# Side-chain preferences of an antibody modelled against a sponge SWIRM protein

The target was a SWIRM domain-containing protein from the sponge Amphimedon queenslandica, possibly a single domain of it.

Target sequence: MCSTGKTKYSLTPLNITYSPGVEQLDHEEKQICSVHRILPDVYLHCKGVMIAESRKCGGKLRLMDARKLCRIDVNKTRKIYNHLVSKKLVQPPS

Starting antibody Fv, heavy and light chains: VH: QVQLQQSDAELVKPGASVKISCKASGYTYTYVFMHWAKQKPEQGLEWIGYIFLSVDFAKYNEKFKGKATLTADKSSSTAYMQLNSLTSEDSAVYFCKRRGSDHWGQGTTLTVSS VL: DIQMTQSPASLSVSVGETVTITCRASENIYDELAWYQQKQGKSPQLLVYAASKLADGVPSRFSGSGSGTQYSLKINSLQSEDFGSYYCQHDYDAALTFGGGTRLEIK

Here is the predicted structure of the unmutated complex.
Amino acid sequence: MCSTGKTKYSLTPLNITYSPGVEQLDHEEKQICSVHRILPDVYLHCKGVMIAESRKCGGKLRLMDARKLCRIDVNKTRKIYNHLVSKKLVQPPS
Amino acid sequence: QVQLQQSDAELVKPGASVKISCKASGYTYTYVFMHWAKQKPEQGLEWIGYIFLSVDFAKYNEKFKGKATLTADKSSSTAYMQLNSLTSEDSAVYFCKRRGSDHWGQGTTLTVSS
Amino acid sequence: DIQMTQSPASLSVSVGETVTITCRASENIYDELAWYQQKQGKSPQLLVYAASKLADGVPSRFSGSGSGTQYSLKINSLQSEDFGSYYCQHDYDAALTFGGGTRLEIK
């Protein structure tokens, strides 16, 4: 009887195999998009605007300002932002 | 269908600089990484770097830092590579390549000769 | 950085033979590997992407296989138009890494 009762909507990875822009992602970026249900073209747009905005401030970008740039939910924005920070494409404020 | 058209072959003297272009036409996608590669005669391919066209952001192979400068004009879908302080070791065919696709530019032959 | 070791460096074979070219990565590349054919004076042409997927218009005598760090390109029943150079190429962390190439000559 014990089917798990887990909420499938929040745990099912997105199939991005044929999504526009997927071939512009590396493996980690594909995993982020799939696991967090972010379309590749949305991810790439957010990546571009975050990098561009950070260049106005010496490579620095606050997460709250990143939220204003992306028209997706805050949790997805945070995943993208954290990945860009980990790759040193943007810097958090000091 | 994406097509990449590179600028014409160059014959230059040592110490000069050149700027090679790579124009994307046909179906283009805004968020594209464009790679550059070098191939000396009868030798393999060597990665120079890439540029993220939408942002004009470049990353380089360490061997080419200071030698190559990558830029882009996204309004014309054109990537550029400038090579500085040319020597005979820079004589090669240079290719642009869109990431993830099978589209390569036709190559630009650079000959550095005294 | 990821190193790609391609072998053999050259082969001399007859039409109709079966050829296998290998490419070894220094770390897991998650099947993000392509095989290219390059004729002298031409740009590379894609044969296989994602390790095993045949590009459009490529004859079925070409096939790719492998996973992790070990990958192969196989050419069954070699044709005279198959001579040239072959390269593996990895594109995992936004950098391109090429194997050293294999020059395929037909006896």

The site comprised a loop and short helix spanning P20 to K30, a helix from D41 to R55, and nearby L89. Numbering is sequential along each chain. Antibody residues are labelled heavy or light, and all others belong to the target. All structures and binding effects came from computation, not measurement. Each variant was compared with the parent sequence, the best design up to that point.

## 1. Heavy 99 and light 92

Mutating R to Q at heavy position 99 and Y to T at light position 92 appeared, in the model, to hurt binding severely. Heavy R99, in CDR-H3, had packed against and hydrogen-bonded to Q24, while light Y92 had grazed D26 and E28. The variant could not be placed reliably, leaving its contacts unknown.

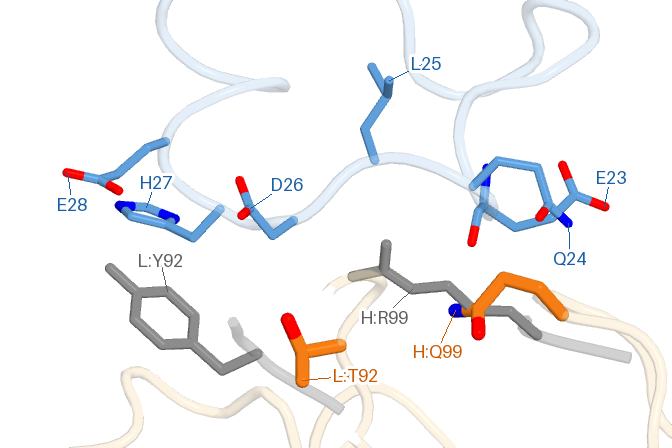
Heavy R to Q at 99 and light Y to T at 92, overlaid on the parent pose near target E23 to E28, with old side chains gray, new ones orange and target residues blue. These views use one predicted model apiece and draw its polar contacts as dashes; the text follows the consensus of the predictions, so the two can differ.

## 2. Heavy 31 and 56

With Y to F at heavy position 31 and D to E at heavy position 56, the variant was a worse predicted binder. Heavy F31, in CDR-H1, still lay against L44 and H45 but lacked the hydroxyl to hydrogen-bond with H45. Heavy E56 kept the backbone bond to R55. Neither mutation could be blamed individually.

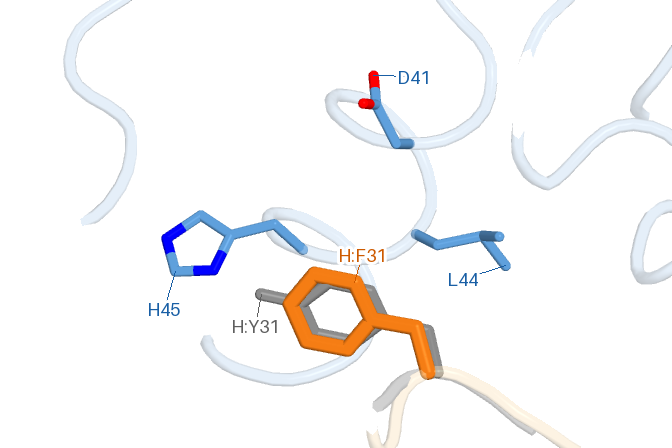
Heavy Y to F at 31 beside target D41, L44 and H45.

## 3. Heavy 52 and 57

Following F to W at heavy position 52 and F to L at heavy position 57, both in CDR-H2, the modelled complex was much more stable. The larger indole added L44 to the contacts with K47 and G48, whereas leucine only brushed I51 and L89, where phenylalanine had packed. The pair may have seated the loop better against the helix. Both entered the parent sequence.

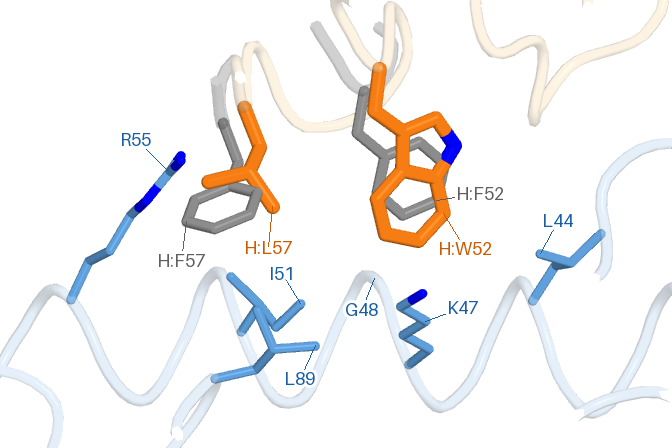
Heavy F to W at 52 and F to L at 57 with target L44, K47, G48, I51, R55 and L89.

## 4. Heavy 31 and 100

For Y to F at heavy position 31 with G to V at heavy position 100, predicted binding deteriorated sharply. Neither new residue held a steady contact, so the interactions with L44 and H45 vanished. Heavy R99 also lost its backbone bond to Q24. Branched valine may have distorted a loop that relied on glycine's flexibility.

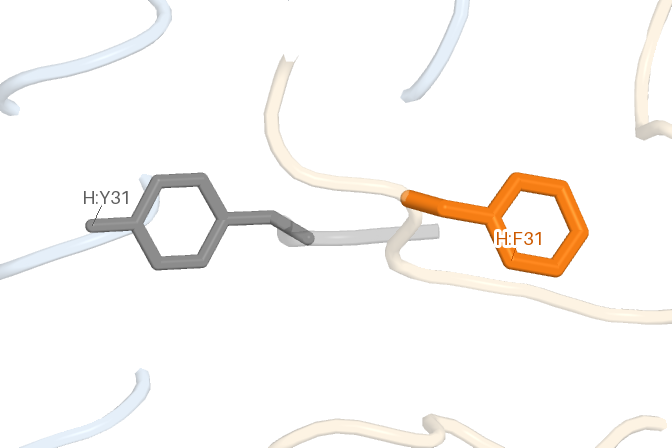
Heavy Y to F at 31, with the parent overlaid on the new pose and no target residue near enough to draw.

## 5. Light 30 and 94

According to the model, Y to R at light position 30 with A to P at light position 94 probably lowered affinity. In CDR-L1, packing on H27 gave way to a salt bridge with E28, while proline lost alanine's faint contact with D26. The new charge pair apparently did not offset the other changes.

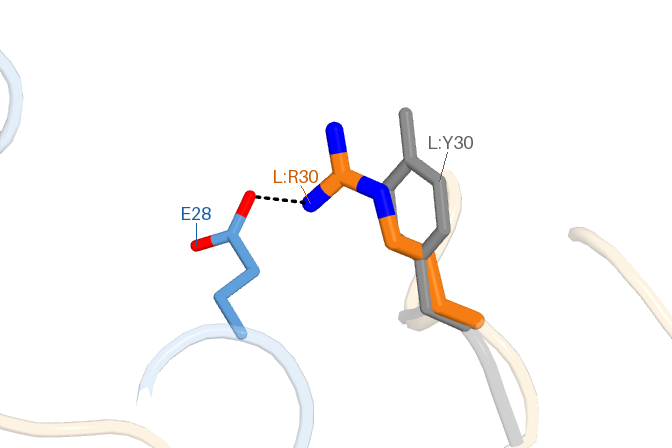
Light Y to R at 30 near target E28, with the parent overlaid on the new pose.

## 6. Heavy 98 and 100

Mutating R to N at heavy position 98 and G to S at heavy position 100 was predicted to weaken binding greatly. Asparagine hydrogen-bonded to Q24 and serine packed on E23, where contacts had been marginal. Between them, however, heavy R99 lost its backbone bond to Q24, again suggesting a disturbed loop.

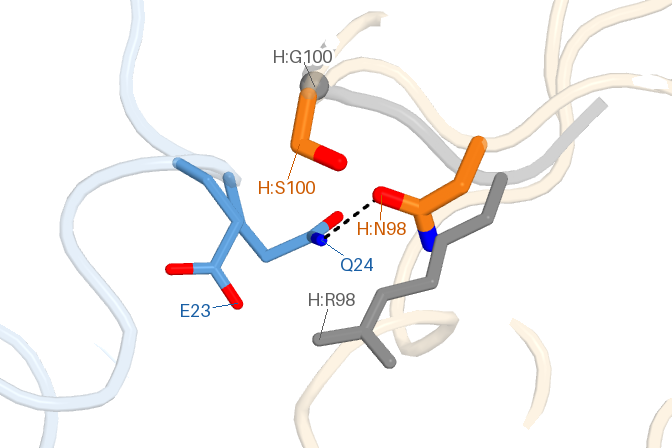
Heavy R to N at 98 and G to S at 100 beside target E23 and Q24.

## 7. Heavy 30 and 33

The variant with T to K at heavy position 30 and F to Y at heavy position 33 was a better predicted binder. Position 30 made no steady contact before or after. Heavy Y33 preserved the interactions with Q24, and its hydroxyl added a hydrogen bond to K47, a plausible though unisolated source of the gain. Both mutations were carried forward.

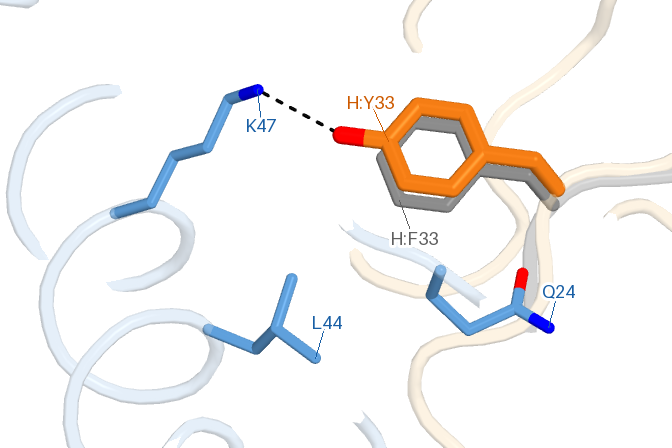
Heavy F to Y at 33 among target Q24, L44 and K47.

## 8. Light 31

After D to N at light position 31, the modelled complex was about equally stable. Neither residue engaged the target consistently, which may explain why the charge mattered little. The parent sequence stood.

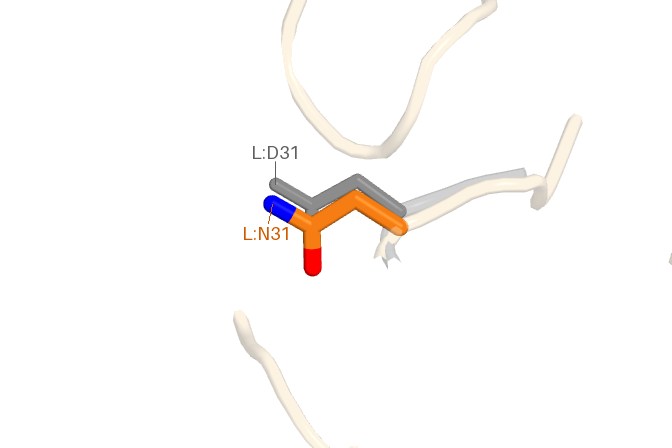
Light D to N at 31, with no target residue near enough to draw.

## 9. Heavy 29 and light 32

With Y to R at heavy position 29 and E to K at light position 32, computed binding declined. Arginine formed salt bridges with E23 and D41 but surrendered tyrosine's packing on G21, Q24, D41 and L44. Light K32 replaced a salt bridge to target K30 with two neighbouring positive charges, a likely penalty.

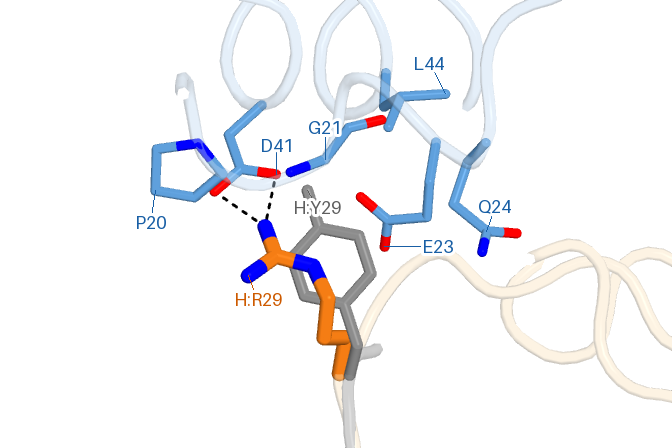
Heavy Y to R at 29 with target P20, G21, E23, Q24, D41 and L44.

## 10. Heavy 52 and 57

The model indicated that W to F at heavy position 52 with L to F at heavy position 57 lowered affinity substantially. Heavy F52 retained L44 but lost K47 and G48, while heavy F57 regained packing on I51 and L89. This reversal supported the benefit of the earlier pair without separating its members.

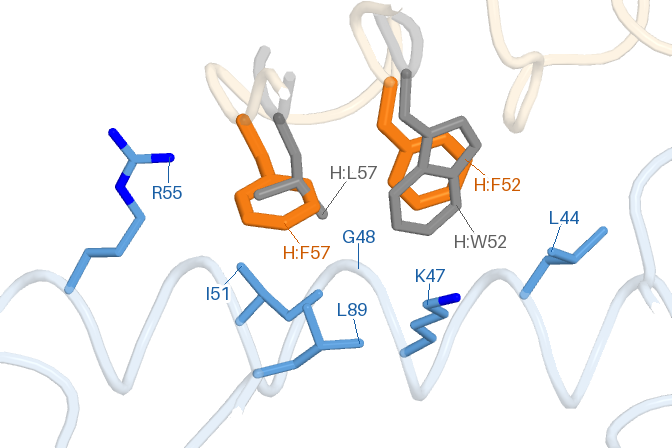
Heavy W to F at 52 and L to F at 57 with target L44, K47, G48, I51, R55 and L89.

## 11. Heavy 99

On its own, R to V at heavy position 99 was predicted to hurt binding. Valine packed on E23 and Q24 and kept its backbone bond to Q24, but could not reproduce arginine's hydrogen bonds to the backbone of E23, Q24 and L25. That segment seemed to need a long side chain rich in hydrogen-bond donors.

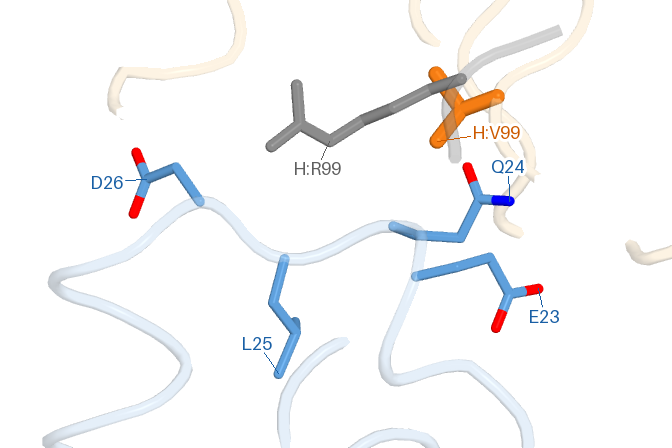
Heavy R to V at 99 against target E23, Q24, L25 and D26.

## 12. Heavy 98

The variant with R to K at heavy position 98 was about as good a predicted binder as the parent sequence. Arginine had only skimmed Q24, whereas lysine formed a salt bridge with E23. The added interaction brought no clear gain, and lysine was not adopted.

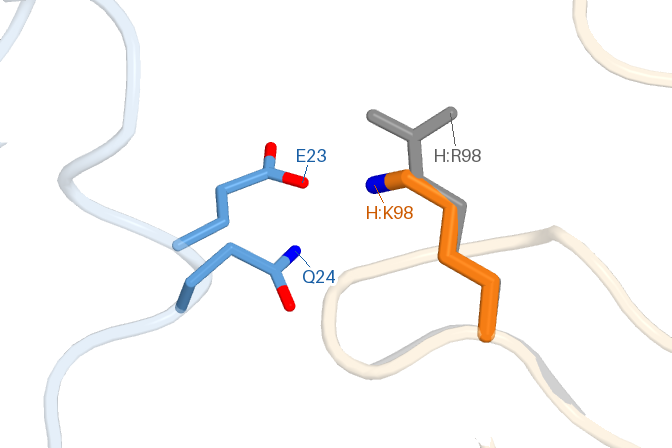
Heavy R to K at 98 near target E23 and Q24.

## 13. Heavy 52 and light 94

Following W to F at heavy position 52 and A to L at light position 94, modelled stability was similar. Heavy F52 kept L44 and K47 but lost G48, while light L94 packed on D26. Either the new contact compensated, or tryptophan mattered little while heavy L57 remained. Neither mutation was kept.

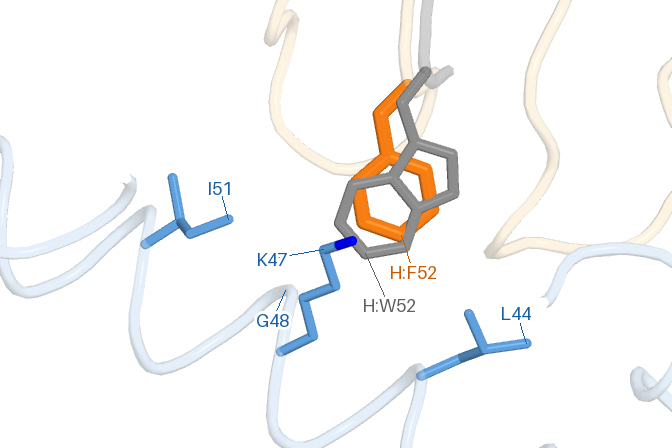
Heavy W to F at 52 beside target L44, K47, G48 and I51.

## 14. Heavy 57 and 99

For L to T at heavy position 57 with R to Y at heavy position 99, predicted binding fell steeply. Threonine gained a hydrogen bond to R55. Tyrosine stayed against Q24 but, like valine, lacked arginine's bonds to the target backbone, which probably contributed.

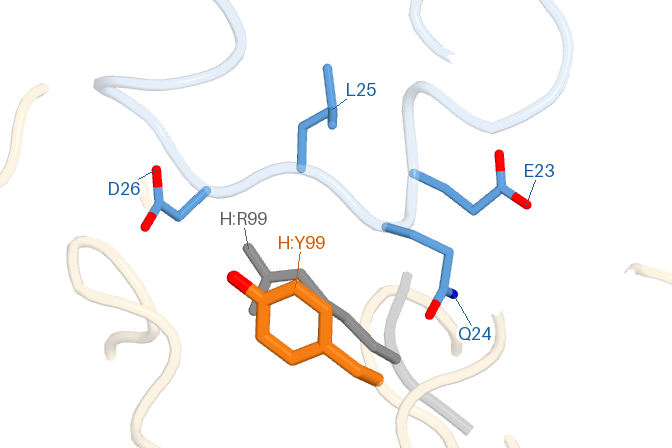
Heavy R to Y at 99 against target E23, Q24, L25 and D26.

## 15. Heavy 54

In the model, S to F at heavy position 54 probably raised affinity. Serine had scarcely reached G48, whereas phenylalanine packed on both G48 and H45. Glycine leaves a helix surface open, and the ring plausibly covered that patch. This variant became the parent sequence.

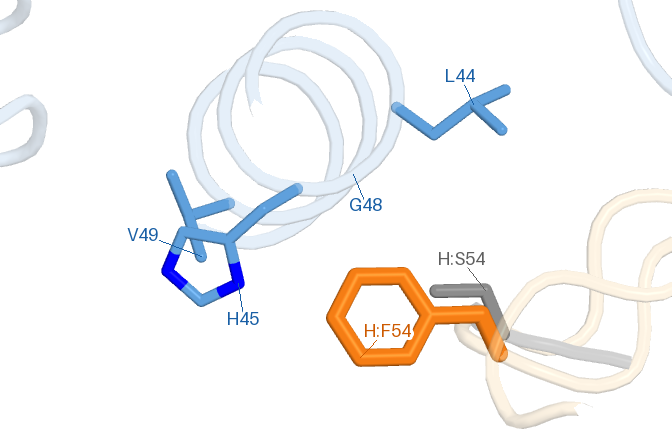
Heavy S to F at 54 with target L44, H45, G48 and V49.

## 16. Heavy 31 and light 94

Mutating Y to F at heavy position 31 and A to V at light position 94 appeared neutral for predicted binding. Heavy F31 kept its packing but lost the hydrogen bond to H45, and light V94 packed on D26. The hydroxyl was thus dispensable in this background, although the parent sequence was retained.

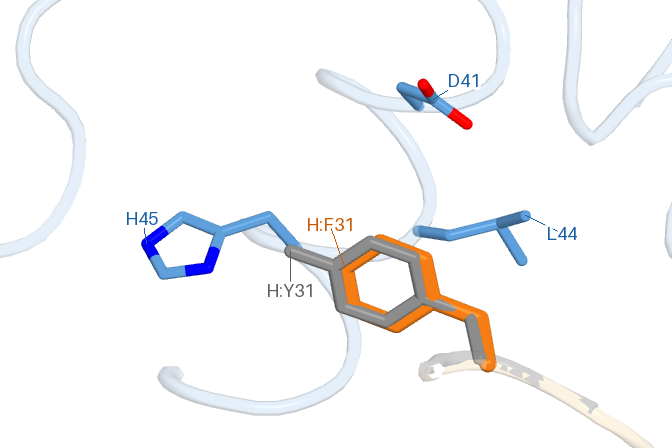
Heavy Y to F at 31 beside target D41, L44 and H45.

## 17. Light 30

With Y to T at light position 30, the variant was expected to bind about as well as its parent and did not replace it. Threonine maintained the packing on H27 and added a hydrogen bond to it, suggesting that a ring was unnecessary here.

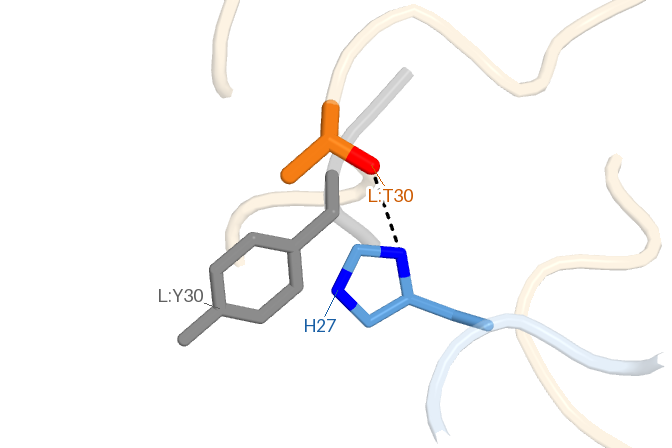
Light Y to T at 30 beside target H27.

## What the predictions favored

Variant 15 was the best overall, with a confidently modelled interface and far better predicted binding than the start. It carried heavy K30, Y33, W52, F54 and L57, with the light chain unchanged.

Final sequences: VH: QVQLQQSDAELVKPGASVKISCKASGYTYKYVYMHWAKQKPEQGLEWIGYIWLFVDLAKYNEKFKGKATLTADKSSSTAYMQLNSLTSEDSAVYFCKRRGSDHWGQGTTLTVSS VL: DIQMTQSPASLSVSVGETVTITCRASENIYDELAWYQQKQGKSPQLLVYAASKLADGVPSRFSGSGSGTQYSLKINSLQSEDFGSYYCQHDYDAALTFGGGTRLEIK

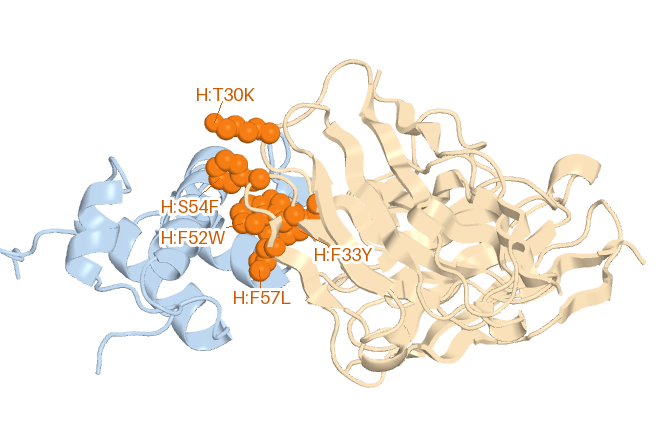
The final complex, with the target pale blue, the antibody pale orange and side chains differing from the start as orange spheres.

Along the helix from D41 to G48, the predictions favored aromatic residues at heavy 29, 31, 33, 52 and 54. Phenylalanine at heavy 54 was the only gain traced to a single mutation. Tyrosine at heavy 33, bonding to K47, and tryptophan at heavy 52 with leucine at heavy 57 were supported only in combination. Heavy 99 called for arginine to bind the backbone of E23 to L25. On the light chain, glutamate at 32 complemented target K30, and either tyrosine or threonine at 30 served against H27.

The predictions argued against replacing heavy R99 and, less directly, against replacing heavy G100, restoring phenylalanine at both heavy 52 and 57, or placing a positive charge at light 32. New salt bridges did not by themselves signal better predicted binding.